# Reshaping a nanobody against a bacterial DUF2007 protein

Our target was a bacterial DUF2007 domain-containing protein.

Target sequence: MDEQPLEVIYQAQNSAEAEMLCGLLKSNGVKCVLLDRNASGMVAGFGPAIPVRLAVIPEDREKALEILKSFEYDAE

Starting nanobody, numbered sequentially rather than by an antibody scheme: EVKLVESGGGLVQPGGSLRLSCAASGSDFILLLMGWYRQTPGKQRDLVADIDLYGNPDYGDSVKGRFTISRDNTKNTVYLQMNSLKPEDTAVYYCYGVASPFILYWGQGTQVTVSS

Predicted starting complex, target first:
Amino acid sequence: MDEQPLEVIYQAQNSAEAEMLCGLLKSNGVKCVLLDRNASGMVAGFGPAIPVRLAVIPEDREKALEILKSFEYDAE
Amino acid sequence: EVKLVESGGGLVQPGGSLRLSCAASGSDFILLLMGWYRQTPGKQRDLVADIDLYGNPDYGDSVKGRFTISRDNTKNTVYLQMNSLKPEDTAVYYCYGVASPFILYWGQGTQVTVSS
């Protein structure tokens, strides 16, 4: 099995938005991986919110984008 | 390069249990995420469970409450305890892992068959 990058599909403004969108994707059958969550979690309770990228396995990219679009969360 | 090796699959009767293991080799660093997807013929892979480097698990809806994922960072190994198995759990189970800077790796897969 060759290595491959996760597919970034959206950048949330903060961890709360990221968790909500991750839940939306999961309720529609798509596992979302939150990139930068460790950095955001380590600074939780300090200063400004840190953007969190949402990524999926390549197989799920189209489905994930369609779900986000249907709820008006496309990348613009 | 990271290599993922699954073990523990097999044939089991409904209501039975199996424990899957997946060891990562070729990495001196703890993987950000390790877990399992499963695939039946002609379908896309579905999340079974995964667990981050801090031990926070995530489960697919169809297995929540029956399966338990855990990891041993000293062995760079993830375990999936599968209880109360059903025929619909029959699939090839693929270990997967995410390494920095977000590179995805897949194992070769192990067959789990739940049948009388």
């Amino acid at each position: 099995m060759d290595e491959q990058p996760l597919e970034v599909i959206y950048q949330a403004q903060n961890s709360a938005e990221a968790e909500m969108l991750c839940g939306l994707l999961k309720s529609n059958g798509v596992k979302c991986v939150l990139l930068d969550r460790n950095a955001s979690g380590m600074v939780a309770g300090f200063g400004p919110a840190i953007p969190v990228r949402l990524a999926v396995i390549p197989e799920d990219r189209e489905k994930a984008l369609e779900i986000l679009k249907s709820f008006e969360y496309d990348a613009e | 390069e990271v290599k993922l090796v699954e073990s523990g699959g097999g044939l089991v009767q409904p209501g039975g249990s199996l424990r899957l293991s997946c060891a990562a080799s070729g990495s001196d660093f703890i993987l950000l995420l390790m877990g399992w997807y499963r695939q039946t013929p002609g379908k896309q892979r579905d999340l079974v469970a995964d667990i981050d480097l801090y031990g926070n698990p995530d489960y697919g809806d169809s297995v929540k409450g029956r399966f338990t994922i855990s990891r041993d960072n000293t062995k760079n190994t993830v375990y999936l305890q599968m209880n109360s198995l059903k025929p619909e759990d029959t699939a090839v189970y693929y270990c997967y892992g995410v390494a920095s800077p977000f590179i995805l790796y897949w194992g070769q897969g192990t067959q789990v068959t739940v049948s009388s």

Every structure and every change in binding that follows was computed, and none was measured.

## 1. Leu53Asn

We began with Leu53Asn in the binder's CDR2, and predicted affinity stayed about level. The starting design had no reliable placement on the target, so we had no old contacts to compare. The polar asparagine found no lasting partner, and the starting design remained the current lead.

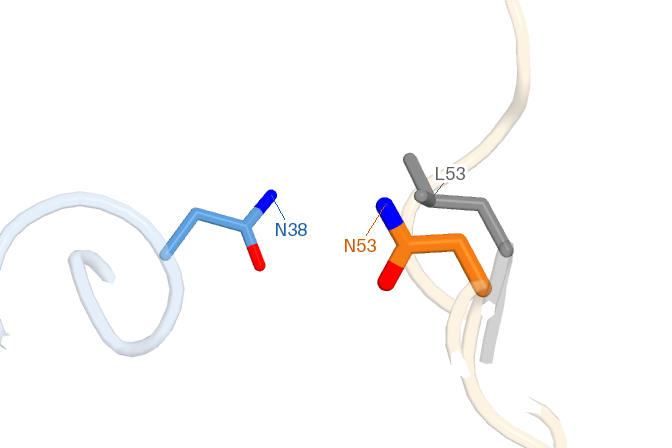
Leu53Asn is shown near target Asn38, with the old side chain in gray, the new one in orange and the target in blue. Dashes in these pictures mark polar contacts in a single prediction; only those that persist from model to model count as bonds in the text.

## 2. Tyr105Phe

Next came Tyr105Phe in CDR3, which finished about even in the prediction. The ring, now without its hydroxyl, rested against target Glu3. That contact brought no evident advantage, and the swap was not kept.

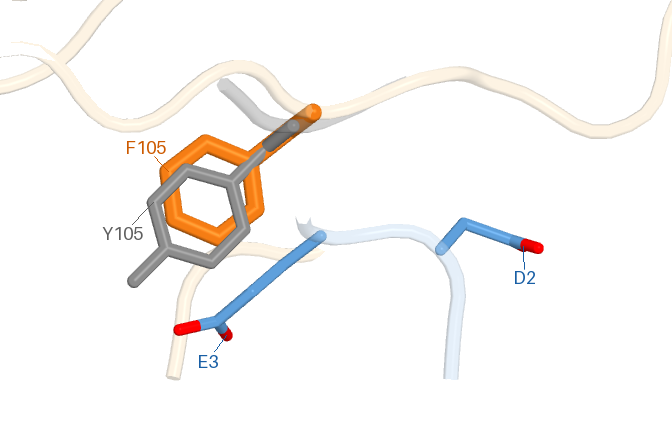
Tyr105Phe is shown with target Asp2 and Glu3.

## 3. Tyr54Phe

The same chemical change in CDR2, Tyr54Phe, underperformed in silico. Neither version settled convincingly on the target, so contacts could not tell us why removing this hydroxyl mattered.

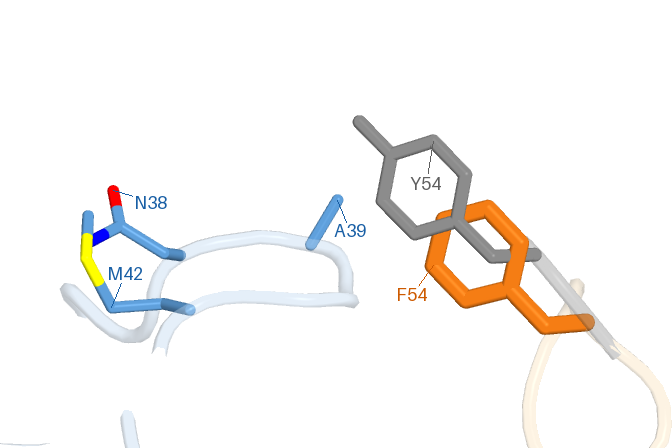
Tyr54Phe appears beside target Asn38, Ala39 and Met42.

## 4. Asp50His

With Asp50His, also in CDR2, predicted affinity fell. A small, negatively charged side chain gave way to a larger, mostly neutral ring. The charge may have been useful, but the binding arrangement was uncertain both before and after. The aspartate stayed.

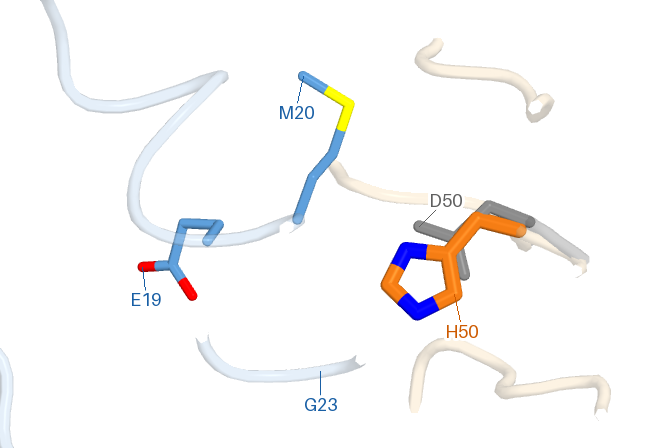
Asp50His is shown with target Glu19, Met20 and Gly23, the old binder overlaid on the new pose.

## 5. Asp58Ser/Phe102Tyr

Asp58Ser/Phe102Tyr came out behind in the prediction. The pair removed a charge from CDR2 and added a hydroxyl to a ring in CDR3. We had no trustworthy contacts for either position, and could not divide the loss between them.

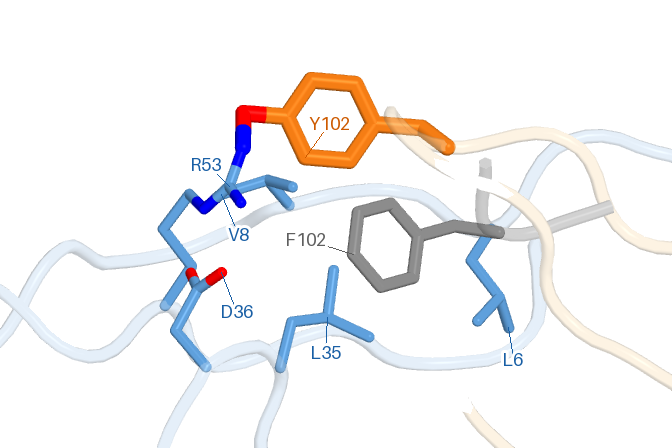
Phe102Tyr is drawn among target Leu6, Val8, Leu35, Asp36 and Arg53.

## 6. Leu53Glu/Leu104Gln

This round brought Leu53Glu/Leu104Gln, and predicted affinity dropped. A CDR2 leucine became acidic and a CDR3 leucine became polar. Losing hydrophobic surface was a possible cause, though no dependable model of the complex was there to support it.

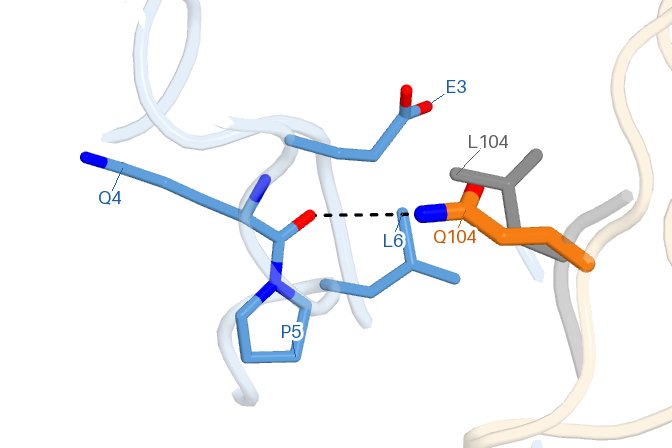
Leu104Gln appears with target Glu3, Gln4, Pro5 and Leu6, the old binder superposed on the new pose.

## 7. Val98Ala

Val98Ala in CDR3 underperformed the current lead in silico. It trimmed a branched side chain to a methyl group, but with the binder's placement still unresolved, contacts offered no explanation. We continued from the starting sequence.

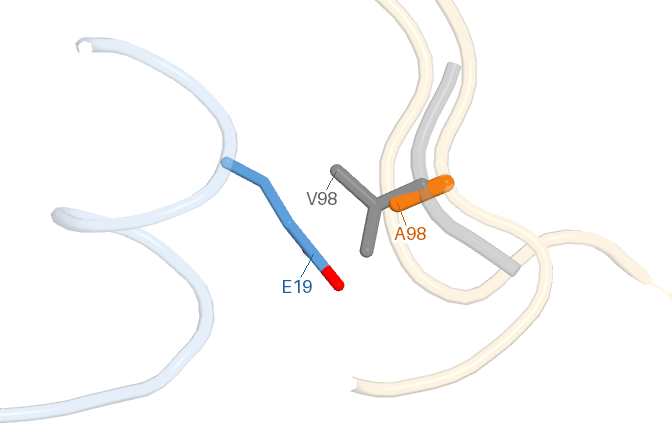
Val98Ala is shown near target Glu19, with the old binder fitted onto the new pose.

## 8. Leu33Asp

Then came Leu33Asp in CDR1, and predicted affinity rose. Where the leucine version had lacked a credible docking arrangement, the new aspartate lay against target Lys31 and formed a salt bridge with it.

Think about what a lysine offers: a hydrocarbon stem with a positive tip. Leucine can meet the stem, but only an acid complements the charge, and that pairing plausibly helped to seat the binder. This design became the current lead.

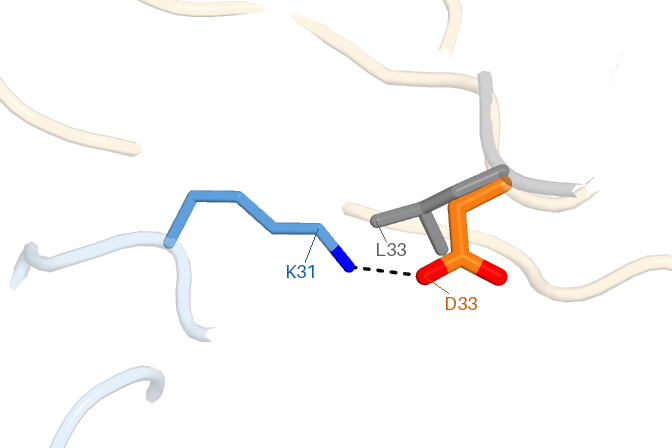
Leu33Asp is shown with target Lys31, the old binder overlaid on the new pose.

## 9. Asp52Trp/Tyr96Val

Asp52Trp/Tyr96Val came out behind the new lead in the prediction. Beforehand, Asp52 in CDR2 had only grazed target Arg37, while Tyr96 in CDR3 had leaned on target Lys31. Afterward, the binder could no longer be placed reliably. Valine may have been too short to reach the lysine, or tryptophan too bulky for its spot; the round could not separate these ideas.

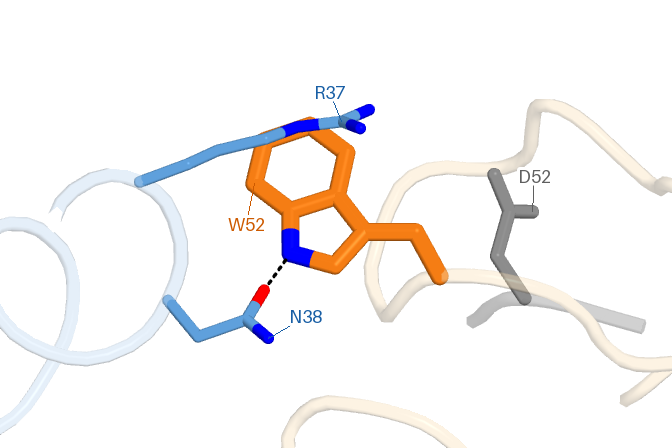
Asp52Trp is drawn beside target Arg37 and Asn38.

## 10. Tyr105Asp

With Tyr105Asp, predicted affinity fell steeply. The tyrosine had rested on target Glu3, and the aspartate variant had no well-defined fit. Notice the neighborhood: target Asp2 and Glu3 are both acidic. Adding another negative charge probably caused repulsion, a reading consistent with the neutral phenylalanine having been tolerated earlier.

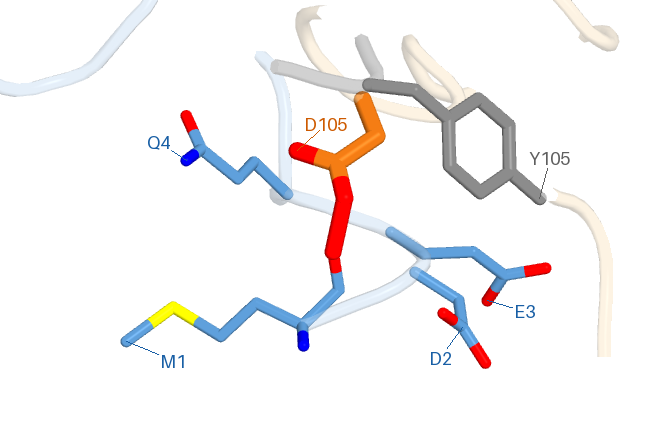
Tyr105Asp appears alongside target Met1, Asp2, Glu3 and Gln4.

## 11. Phe102Val/Leu104Thr

The CDR3 pair Phe102Val/Leu104Thr underperformed in silico by a wide margin. In the current lead, binder Phe102 had pressed against target Leu35. Binder Leu104 had touched target Leu6 and shared a backbone hydrogen bond with target Gln4.

After the swaps, no convincing complex remained. Both replacements were shorter and branched close to the backbone, and threonine was polar too, so lost hydrophobic packing at either position was a reasonable explanation.

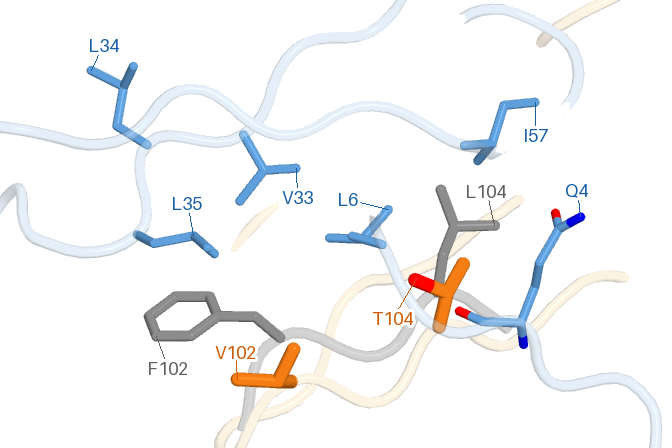
Phe102Val/Leu104Thr is overlaid on the earlier design's pose, with target Gln4, Leu6, Val33, Leu34, Leu35 and Ile57.

## 12. Leu104Met

Leu104Met, made alone, came out ahead in the prediction. Methionine preserved the backbone hydrogen bond to target Gln4 and the contact with target Leu6, and it also reached target Lys31 and Ile57. Its longer, flexible, nonpolar chain seemed to fit this patch more fully than leucine had. The swap joined Leu33Asp in the current lead.

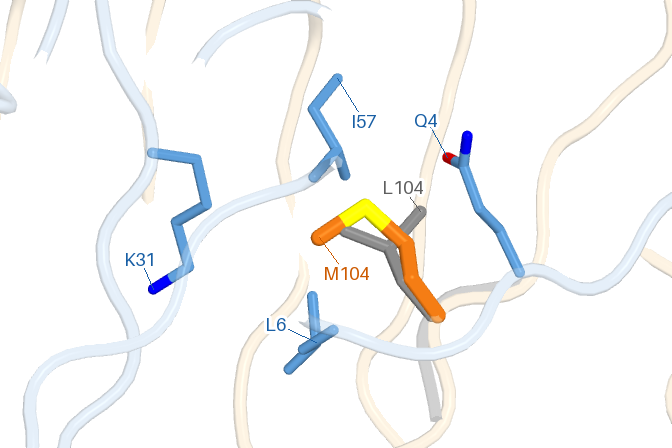
Leu104Met is shown among target Gln4, Leu6, Lys31 and Ile57.

## 13. Tyr59Asn/Tyr105Thr

Tyr59Asn/Tyr105Thr left predicted affinity essentially unchanged. In CDR2, Tyr59 had brushed target Lys26 and Ser27, and asparagine held no persistent contact. At binder position 105, packing against target Glu3 gave way to a glancing touch on target Asp2 and Glu3. Unless the swaps offset each other, neither ring was essential. The pair was not carried forward.

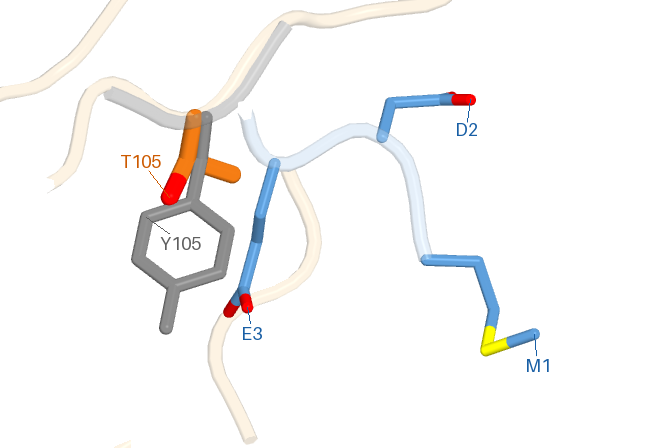
Tyr105Thr is drawn with target Met1, Asp2 and Glu3.

## 14. Asp58Ala/Val98Ile

Asp58Ala/Val98Ile outperformed the current lead in silico. At binder position 58, alanine still lay against target Lys26 but gave up the aspartate's salt bridge. At binder position 98, valine had contacted target Val33, whereas the larger isoleucine met target Lys31.

So a design could lose a salt bridge and still advance. Exposed charge pairs often contribute little, and extra nonpolar bulk may have helped, but neither swap was tested alone. Both were kept.

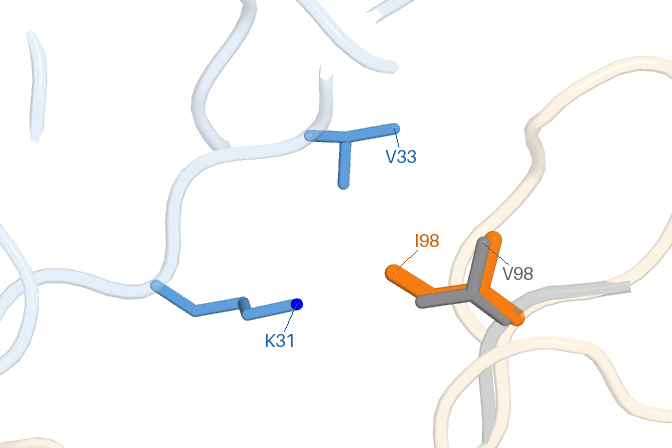
Val98Ile appears with target Lys31 and Val33.

## 15. Tyr96Lys

Tyr96Lys came out far behind in the prediction. The tyrosine had lain against target Lys31, and with lysine in its place the binding arrangement became uncertain. The swap probably cost that packing while bringing like charges together. Both variants that replaced this tyrosine had now lost ground, although the earlier one also carried a second swap.

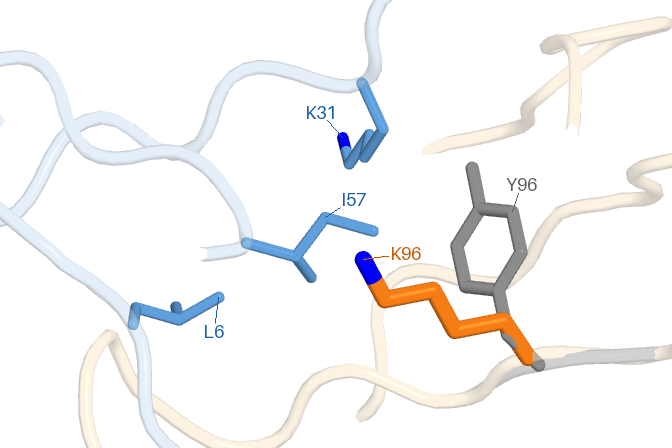
Tyr96Lys is superposed on the earlier design's pose, with target Leu6, Lys31 and Ile57.

## 16. Ser100Asn/Tyr105Leu

For Ser100Asn/Tyr105Leu, both in CDR3, predicted affinity rose. Binder position 100 had no stable target contact before or after, and leucine rested on target Glu3 just as tyrosine had.

The contact changes lay elsewhere. Binder Phe102 gained a backbone-to-backbone hydrogen bond with target Leu6, while binder Gln108 lost a hydrogen bond to target Asp2. The loop may have settled differently along the target, though we could not credit either swap individually. Both entered the current lead.

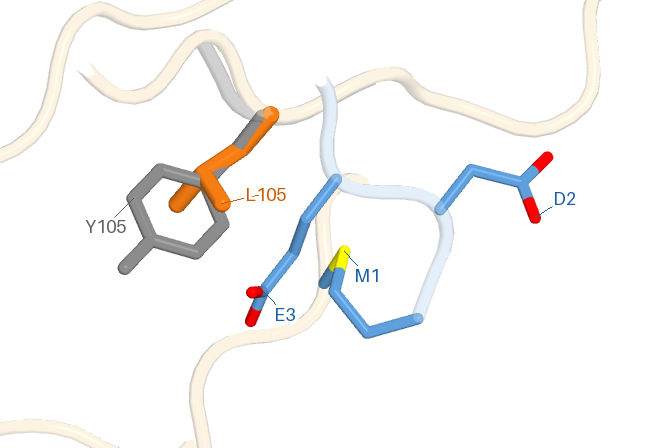
Tyr105Leu is shown beside target Met1, Asp2 and Glu3.

## 17. Ile103Tyr/Met104Arg

Ile103Tyr/Met104Arg underperformed heavily in silico. Binder Ile103 had contacted target Glu3, and binder Met104 had nestled against target Lys31 and Ile57 while bonding through its backbone to target Gln4. The variant had no reliable placement. Arginine likely put a positive charge into a largely nonpolar contact beside a lysine, though the bulkier tyrosine may also have interfered.

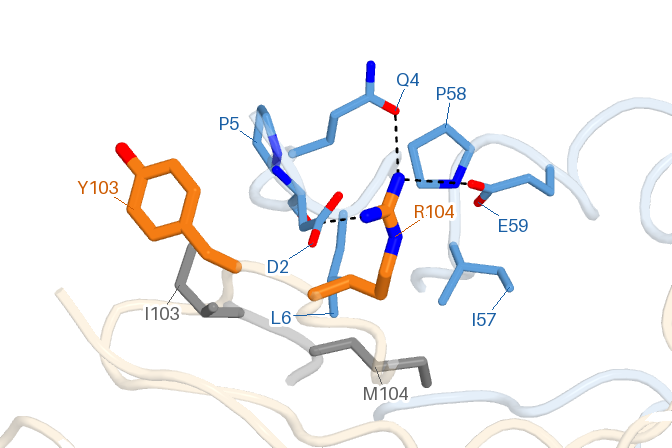
Ile103Tyr/Met104Arg is drawn with target Asp2, Gln4, Pro5, Leu6, Ile57, Pro58 and Glu59.

## 18. Leu31Phe

Leu31Phe in the binder's CDR1 roughly tied with the current lead in the prediction. Neither side chain engaged the target consistently, which probably explained the indifference. Binder Asp50 lost its packing against target Lys26 without an evident net cost. The swap was not adopted.

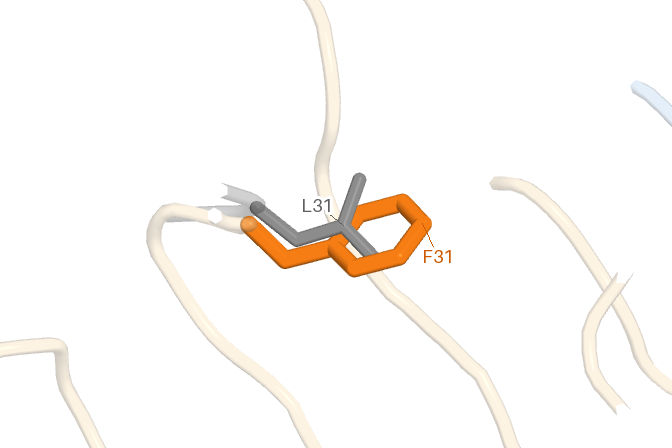
Leu31Phe is shown with no target residue near enough to draw.

## The resulting design and what the target favored

The best design overall came from round 16 and carried Leu33Asp/Asp58Ala/Val98Ile/Ser100Asn/Leu104Met/Tyr105Leu. It came out far ahead of the start in the prediction, with an interface modelled at moderate confidence.

Final sequence: EVKLVESGGGLVQPGGSLRLSCAASGSDFILLDMGWYRQTPGKQRDLVADIDLYGNPAYGDSVKGRFTISRDNTKNTVYLQMNSLKPEDTAVYYCYGIANPFIMLWGQGTQVTVSS

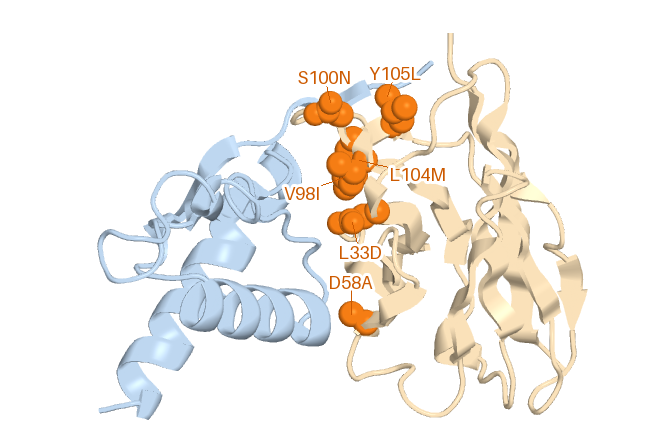
The whole final complex is shown with the target in pale blue, the binder in pale orange and the side chains that differ from the start as orange spheres.

So what did the predictions favor? First, they favored surrounding target Lys31 with both complementary charge and packing. Binder Asp33 and Asp50 formed salt bridges to it, with Asp50 also pairing with target Lys26. Binder Tyr37, Leu47, Tyr96 and Met104 supplied aromatic and nonpolar surfaces around Lys31. The gains traceable to single swaps, Leu33Asp and Leu104Met, both involved this lysine.

Second, they favored a largely hydrophobic CDR3 running along the target's N-terminal stretch. Binder Phe102, Met104 and the adjoining framework Trp106 made backbone hydrogen bonds with target Leu6, Gln4 and Asp2, respectively. Among the binder's side chains, Phe102 met target Leu35, Met104 reached target Ile57, and Ile103 and Leu105 rested on target Glu3. Binder Ile98 lay against target Val33 in the final model, so its exact partner varied. Position 105 accepted several uncharged side chains.

The framework contributed too, although no round tested it. Binder Tyr37 and Gln44 hydrogen-bonded to target Asp60, binder Asp46 paired with target Lys63, and binder Leu47 and Asp61 made backbone bonds with target Gly29 and Ser27.

The predictions argued against a positive charge at binder position 96 and a negative one at 105. Less directly, since these swaps came in pairs, they argued against shrinking 102 or making 104 polar or charged. What they favored was a binder with acids at 33 and 50, an aromatic ring at 96, a long, flexible nonpolar side chain at 104, and hydrophobic neighbors on either side of it.